Biochemist: The target is a RelE/ParE family toxin from a Bacteroidota type II toxin-antitoxin system: MVEVIWTKKALGQLERAVKYIQDEQGTSYAKIVLNKILDSTELLENHPNIGTIEPLLKHKKSEYRFLVVWSYKIIYRMTKSKVVISRVFHTSRDPKKLKGI

The starting antibody Fv, numbered sequentially along each chain, is: VH: QVQLVQSGAEVKKPGASVKVSCKASGYDLFGAVINWMRQAPGQGLEWMGWILFINERTKYADKFQGRVTFTLDTSISTAYMELSRLRSDDTAVYYCARSDFNYPSLLSYWGQGTLVTVSS VL: DVVMTQSPLSLPVTLGQPASISCRSSQSVVSANGNTMLHWYLQKPGQSPQLLIYKVSNRASGVPDRFSGSGSGTDFTLKISRVEAEDVGVYYCMQSLNGRGTFGQGTKLEIK

Computed backbone of the complex, before any changes:
Amino acid sequence: MVEVIWTKKALGQLERAVKYIQDEQGTSYAKIVLNKILDSTELLENHPNIGTIEPLLKHKKSEYRFLVVWSYKIIYRMTKSKVVISRVFHTSRDPKKLKGI
Amino acid sequence: QVQLVQSGAEVKKPGASVKVSCKASGYDLFGAVINWMRQAPGQGLEWMGWILFINERTKYADKFQGRVTFTLDTSISTAYMELSRLRSDDTAVYYCARSDFNYPSLLSYWGQGTLVTVSS
Amino acid sequence: DVVMTQSPLSLPVTLGQPASISCRSSQSVVSANGNTMLHWYLQKPGQSPQLLIYKVSNRASGVPDRFSGSGSGTDFTLKISRVEAEDVGVYYCMQSLNGRGTFGQGTKLEIK
Repeated sequence: MVEVIWTKKALGQLERAVKYIQDEQGTSYAKIVLNKILDSTELLENHPNIGTIEPLLKHKKSEYRFLVVWSYKIIYRMTKSKVVISRVFHTSRDPKKLKGI
Repeated sequence: QVQLVQSGAEVKKPGASVKVSCKASGYDLFGAVINWMRQAPGQGLEWMGWILFINERTKYADKFQGRVTFTLDTSISTAYMELSRLRSDDTAVYYCARSDFNYPSLLSYWGQGTLVTVSS
Repeated sequence: DVVMTQSPLSLPVTLGQPASISCRSSQSVVSANGNTMLHWYLQKPGQSPQLLIYKVSNRASGVPDRFSGSGSGTDFTLKISRVEAEDVGVYYCMQSLNGRGTFGQGTKLEIK
């Protein structure tokens, strides 16, 4: 079992995604998507390796993996004791969302 | 800058309910967690539970399960604690305190407290 | 249920002297990944509680370095190297393992 931690960047990205979904699809659907993302990342507590290795970040010292939850890609990195949720963005967005990771 | 401002003192009769508000301000409210505590006169602090701003999920201390409800109105950044079927031993100062999503019970900022008096 | 036991419950101290407060948990407050979720709060007379020390030994912002925390497993200590008049109040330890909080009974520090 590992600790799952969200960065400020990832929380900010999630907030913006939720606001976008609210504006386009309504509050009820936005809450469903939000909860699906949160539940999926909670699973990493016991199953940190279920995400796919992120090929664009193989050069980094930390191992980066991702989950796809409906239309959202969630990038996380692994340490000995933690999973760090690092980025959340829509799958249609430019890979430049990985800048500065 | 992070501030928690609570509603004023309340006097209630046994069997009634009370609803205390906690208006939060400051940065990163999306990831904020509002905890509720109480302190009876001359007694120690007692943790009641928390509510997440992010999705309004709650956790309640076992002692209060079934009598307490936490809610949010995110449009005005305000958390609420409602305690039902009040008894005289519910007389206490009720506090809200802010933690963050990663550490939901690390209480970094506290409200000023709200005295709730329950008397027949 | 984790029970937090503080001693002493009353601590009269002479100004300028050291003070030490003990906190014991009924079970480990170390998370599966090694974080020790033990914190200290001070409630000054007529005020709301304030965070003093988090995760055993980390001072919160603005807390003087005469305050220090230590301990491991189930036994924890808060020390004040030289008590000042502003240190009067009730000190609480609190565990927060698994997002559930439990306070100790409090230790009332007062000047002799």

Where is the site?

Structural biologist: It spans the target's helical Leu14, Glu15, Asn35, Leu38 and Asp39, strand residues Glu3, Ile5 and Trp6, and nearby loops. Every structure and outcome here is a computer prediction, not a measurement.

Biochemist: What happens with VH Asp28Trp and Phe101Ile?

Structural biologist: Asp28 grazes target Lys8, while Phe101 rests against target Trp6 and Leu38. Predicted affinity is essentially unchanged, so the parent sequence stays. Trp28 makes no lasting contact, and Ile101 meets target Leu11, perhaps compensating for the lost packing.

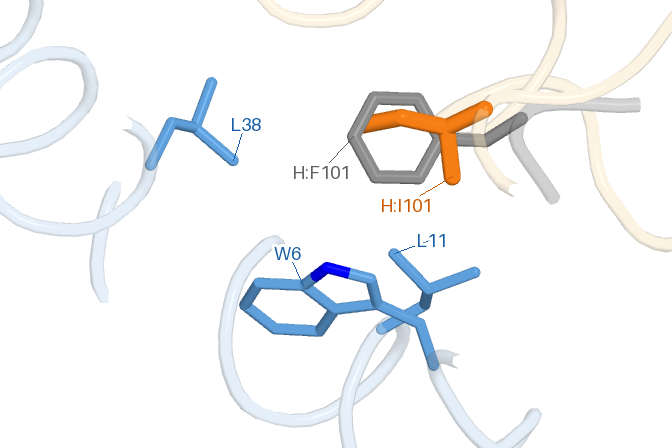
VH Phe101Ile near target Trp6, Leu11 and Leu38, with the old side chain gray, the new orange and the target blue. Dashes in these pictures mark polar contacts in a single prediction; only those that persist from model to model count as bonds in the text.

Biochemist: And VH Tyr27Asp with Phe30Leu?

Structural biologist: Tyr27 has no steady partner; Phe30 covers target Leu14 and Glu15. Predicted affinity decreases sharply, and no reliable pose emerges. Losing either ring could be responsible.

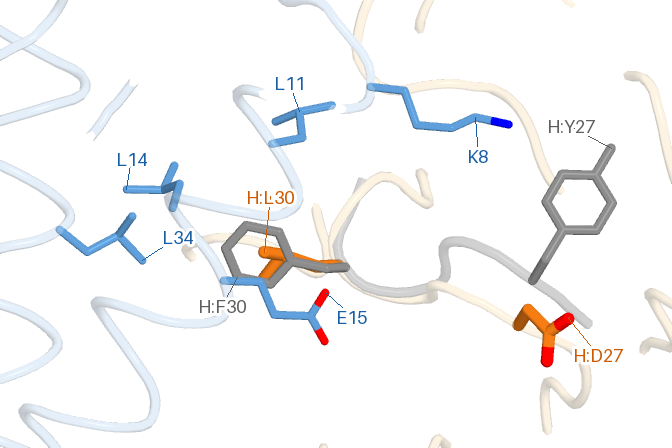
VH Tyr27Asp and Phe30Leu near target Lys8, Leu14 and Glu15.

Biochemist: What about VH Ile54Asp with VL Asn33Asp?

Structural biologist: Ile54 touches target Leu38; Asn33 hydrogen-bonds to target Glu3 and contacts Ser81. This candidate is far inferior by the score. Its placement is uncertain, but carboxylates plausibly suit neither a leucine nor a glutamate neighbor.

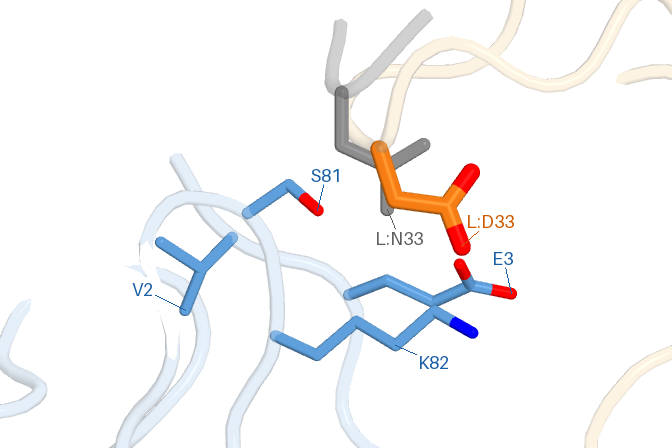
VL Asn33Asp overlaid on the parent pose, near target Glu3, Ser81 and Lys82.

Biochemist: VH Asn55Thr alone?

Structural biologist: Asn55 hydrogen-bonds to target Asn35 and leans on Leu38. Predicted affinity decreases greatly. There is no trustworthy pose, though shorter, branched threonine may be unable to reproduce the amide's bond.

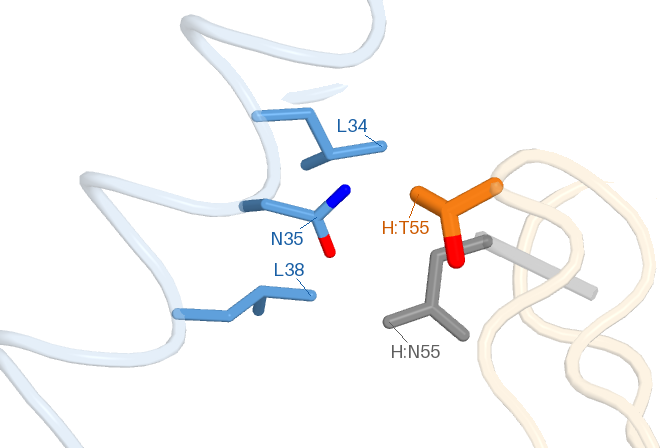
VH Asn55Thr beside target Leu34, Asn35 and Leu38.

Biochemist: How do VH Ile54Trp and Asn102Leu fare?

Structural biologist: Ile54 meets target Leu38, while Asn102 contacts target Ile5 and bonds to the Trp6 backbone. The pair is far inferior by the score and cannot be placed confidently. Tryptophan may crowd the helix, and leucine's side chain cannot hydrogen-bond.

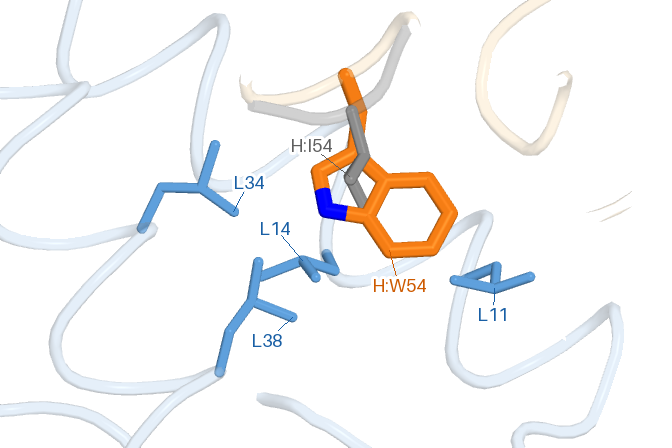
VH Ile54Trp overlaid on the parent pose, near target Leu34 and Leu38.

Biochemist: VH Ser105Ala with VL Asn35Asp?

Structural biologist: Ser105 has no stable contact; VL Asn35 hydrogen-bonds to target Glu3. Predicted affinity increases greatly, making this the parent sequence. Neither new residue steadily touches the target, but VH Phe101 gains target Leu11, VL Ser31 bonds to target Glu3, and VL Asn33 reaches target Lys82. The loops may settle differently, through either mutation or both.

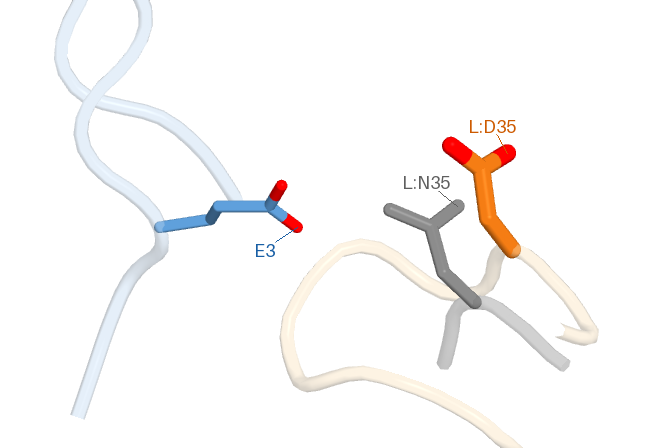
VL Asn35Asp near target Glu3.

Biochemist: What does VL Ser31Tyr do?

Structural biologist: Ser31 supplies that bond to target Glu3. Predicted affinity holds roughly level, and serine stays. Tyr31 and VL Asp35 lie against Glu3, and VH Tyr103 bonds to it, possibly offsetting packing lost at target Leu38 and Lys82.

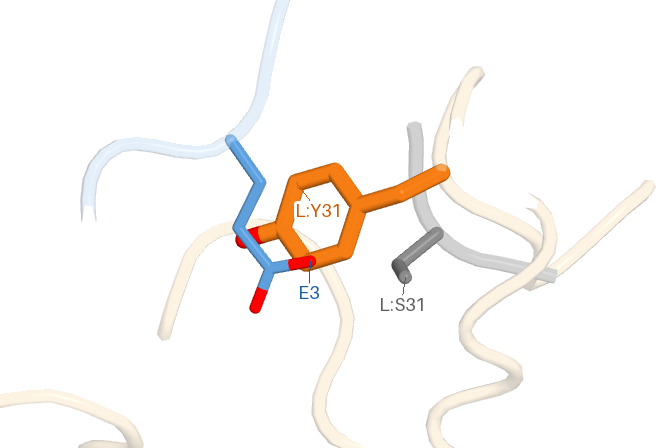
VL Ser31Tyr beside target Glu3.

Biochemist: And VH Asp28Gly with Asp100Glu?

Structural biologist: Asp28 only brushes target Lys8, and Asp100 has no persistent partner. The candidate is superior by the score and becomes the parent sequence. Neither replacement engages the target steadily, so contacts leave the gain unexplained.

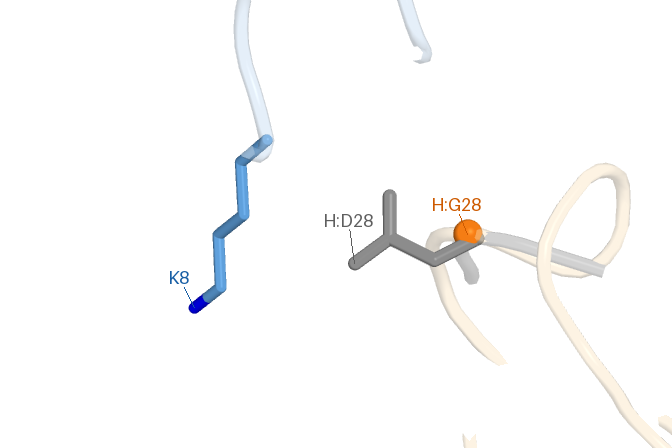
VH Asp28Gly near target Lys8.

Biochemist: VH Arg57Leu with Phe101Leu?

Structural biologist: Arg57 forms a salt bridge with target Asp39; Phe101 sits against target Trp6 and Leu11. Predicted affinity decreases steeply. Leu57 loses the bridge, and Leu101 merely skims its partners. VH Ile54 leaves target Leu34, while VH Asn55 and VL Ser31 lose their hydrogen bonds, suggesting widespread loosening.

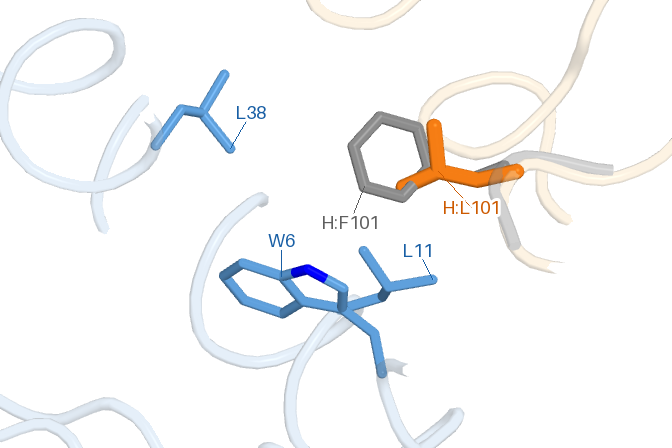
VH Phe101Leu near target Trp6, Leu11 and Leu38.

Biochemist: What if VH Phe101Leu accompanies VL Ser31Arg?

Structural biologist: Phe101 again starts on target Trp6 and Leu11, with Ser31 bonded to target Glu3. This one is inferior by the score. Arg31 forms a salt bridge with Glu3, but VL Asp35 brings a like charge close to that glutamate, and Leu101 hardly reaches its partners. Those costs may outweigh the bridge.

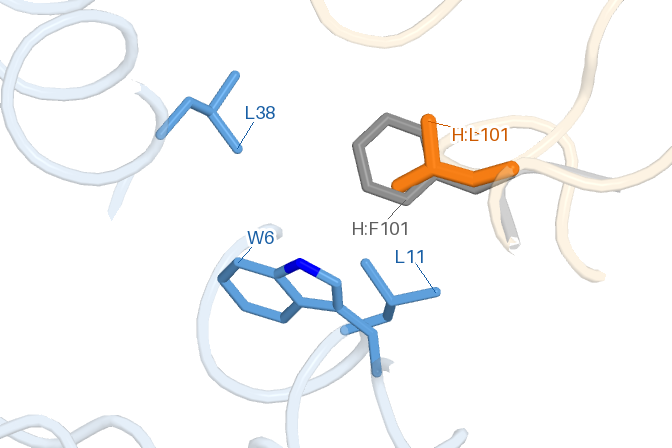
VH Phe101Leu with target Trp6, Leu11 and Leu38.

Biochemist: How about VL Ser31Asp and Ala32Ser?

Structural biologist: Ser31 bonds to target Glu3; Ala32 lightly touches the target's first three residues and Ser81. Predicted affinity decreases. Ser32 bonds to the Glu3 backbone, but Asp31 sits near its carboxylate, probably causing repulsion.

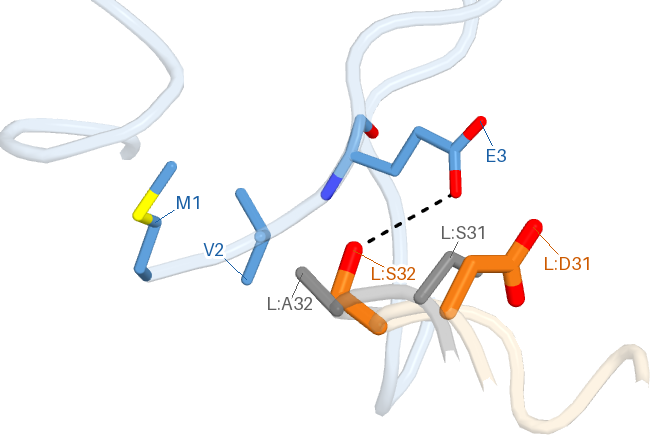
VL Ser31Asp and Ala32Ser beside target Met1, Val2 and Glu3.

Biochemist: VL Asn33Gly alone?

Structural biologist: Asn33 bonds to target Glu3 and nestles against it, Ser81 and Lys82. Predicted affinity increases, and the mutation joins the parent sequence. Gly33 hydrogen-bonds through its backbone to Glu3 and Ser81. VL Asp35 gains a salt bridge with Lys82, despite also nearing Glu3. Removing the side chain probably lets the loop fit closer.

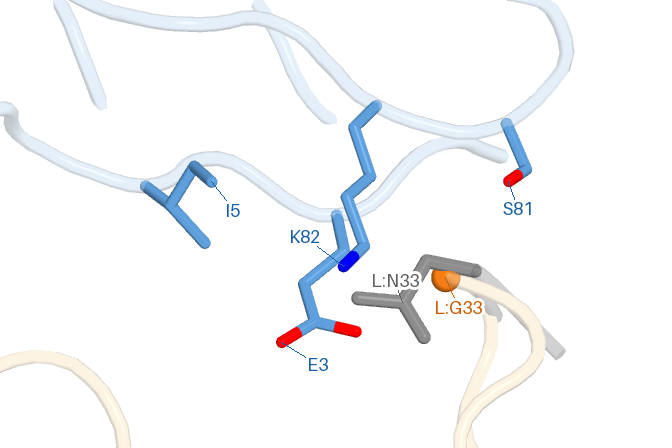
VL Asn33Gly near target Glu3, Ser81 and Lys82.

Biochemist: And VL Ala32Trp with Gly33Ser?

Structural biologist: Ala32 contacts target Met1, and Gly33 makes those backbone bonds. By the score, the candidate is inferior. Trp32 still meets Met1, while Ser33 makes contacts like the earlier asparagine's. That fits a preference for glycine, though tryptophan may contribute.

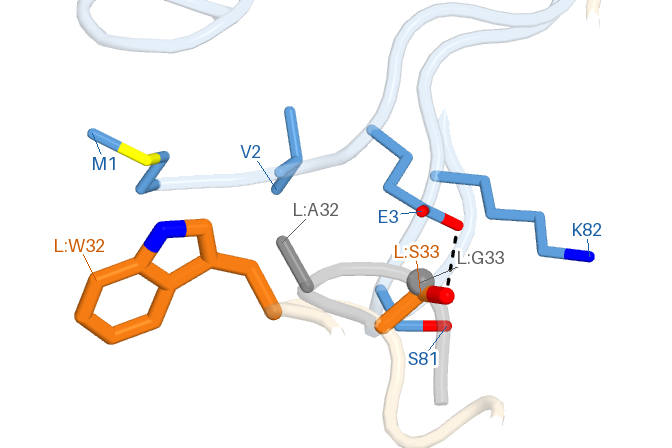
VL Ala32Trp and Gly33Ser near target Met1, Glu3, Ser81 and Lys82.

Biochemist: VH Phe30Asp with VL Gly34Leu?

Structural biologist: Phe30 lies on target Leu14 and Glu15; Gly34 just reaches target Ser81. A large decrease in predicted affinity follows, without a dependable pose. Aspartate would plausibly sacrifice packing and repel Glu15, while leucine might distort the VL loop.

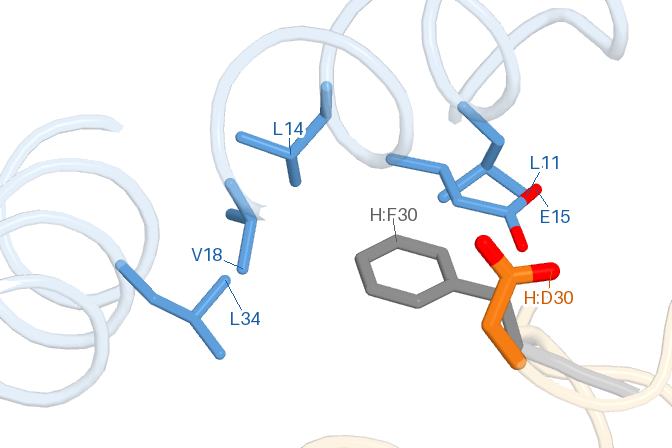
VH Phe30Asp overlaid on the parent pose, near target Leu14, Glu15 and Val18.

Biochemist: What about VH Leu52Ala and Arg57Lys?

Structural biologist: Leu52 lacks a steady contact; Arg57 pairs with target Asp39. The score is comparable, so the parent sequence stands. Neither replacement holds a contact, and VH Asn55 loses its bond to target Asn35. Both that bond and the salt bridge appear dispensable here, so Asn55Thr probably costs more than a hydrogen bond.

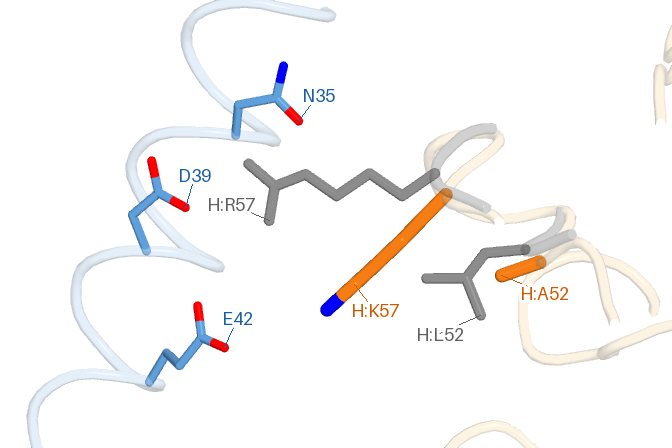
VH Leu52Ala and Arg57Lys near target Asn35, Asp39 and Glu42.

Biochemist: And VH Asn55Tyr with Asn102Ser?

Structural biologist: Asn55 bonds to target Asn35; Asn102 engages target Ile5 and the Trp6 backbone. Predicted affinity decreases substantially. Both replacements preserve those interactions, and Tyr55 adds packing against target Asn35 and Leu38, while VH Ile54 loses Leu38. Tyrosine may displace its neighbor, but the contacts poorly explain so large a drop.

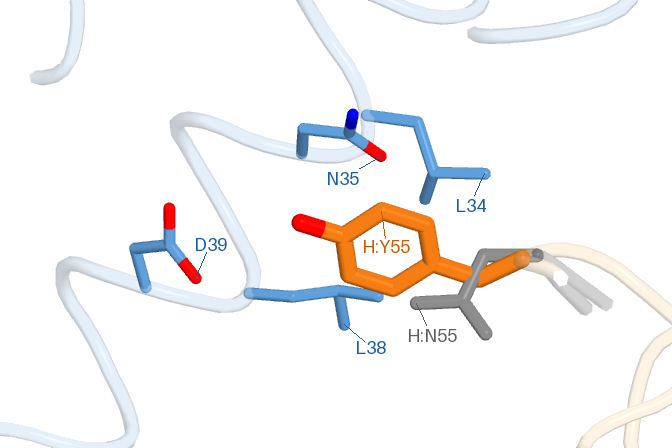
VH Asn55Tyr beside target Leu34, Asn35, Leu38 and Asp39.

Biochemist: Which candidate ranks highest overall?

Structural biologist: The one carrying VH Asp28Gly, Asp100Glu and Ser105Ala with VL Asn33Gly and Asn35Asp, far superior to the start by the score: VH: QVQLVQSGAEVKKPGASVKVSCKASGYGLFGAVINWMRQAPGQGLEWMGWILFINERTKYADKFQGRVTFTLDTSISTAYMELSRLRSDDTAVYYCARSEFNYPALLSYWGQGTLVTVSS VL: DVVMTQSPLSLPVTLGQPASISCRSSQSVVSAGGDTMLHWYLQKPGQSPQLLIYKVSNRASGVPDRFSGSGSGTDFTLKISRVEAEDVGVYYCMQSLNGRGTFGQGTKLEIK

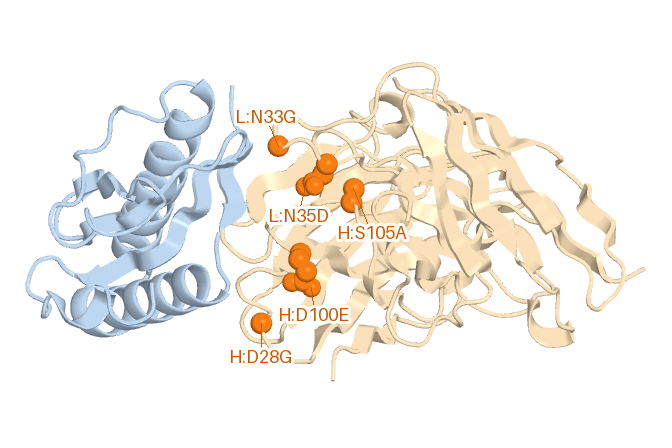
The final complex, with the target pale blue, the binder pale orange and side chains differing from the start as orange spheres.

Biochemist: What does this target want from a binder?

Structural biologist: The predictions favor hydrophobic packing from VH: Phe30 on target Leu14 and Glu15, Ile54 on Leu34 and Leu38, and Phe101 on Trp6 and Leu11. Isoleucine appears tolerable at VH 101, whereas both leucine candidates rank lower. Asparagines are favored at VH 55 and 102, facing target Asn35 and the Trp6 backbone, while VH Arg57 seems more negotiable.

In VL, they favor a hydrogen-bond donor such as Ser31 by target Glu3, Gly33 offering its backbone, and Asp35 near target Lys82. They argue against threonine at VH 55 and, on evidence from paired mutations only, against bulky rings at VH 54 or 55 and acids at VH 30 or 54 or VL 31 or 33.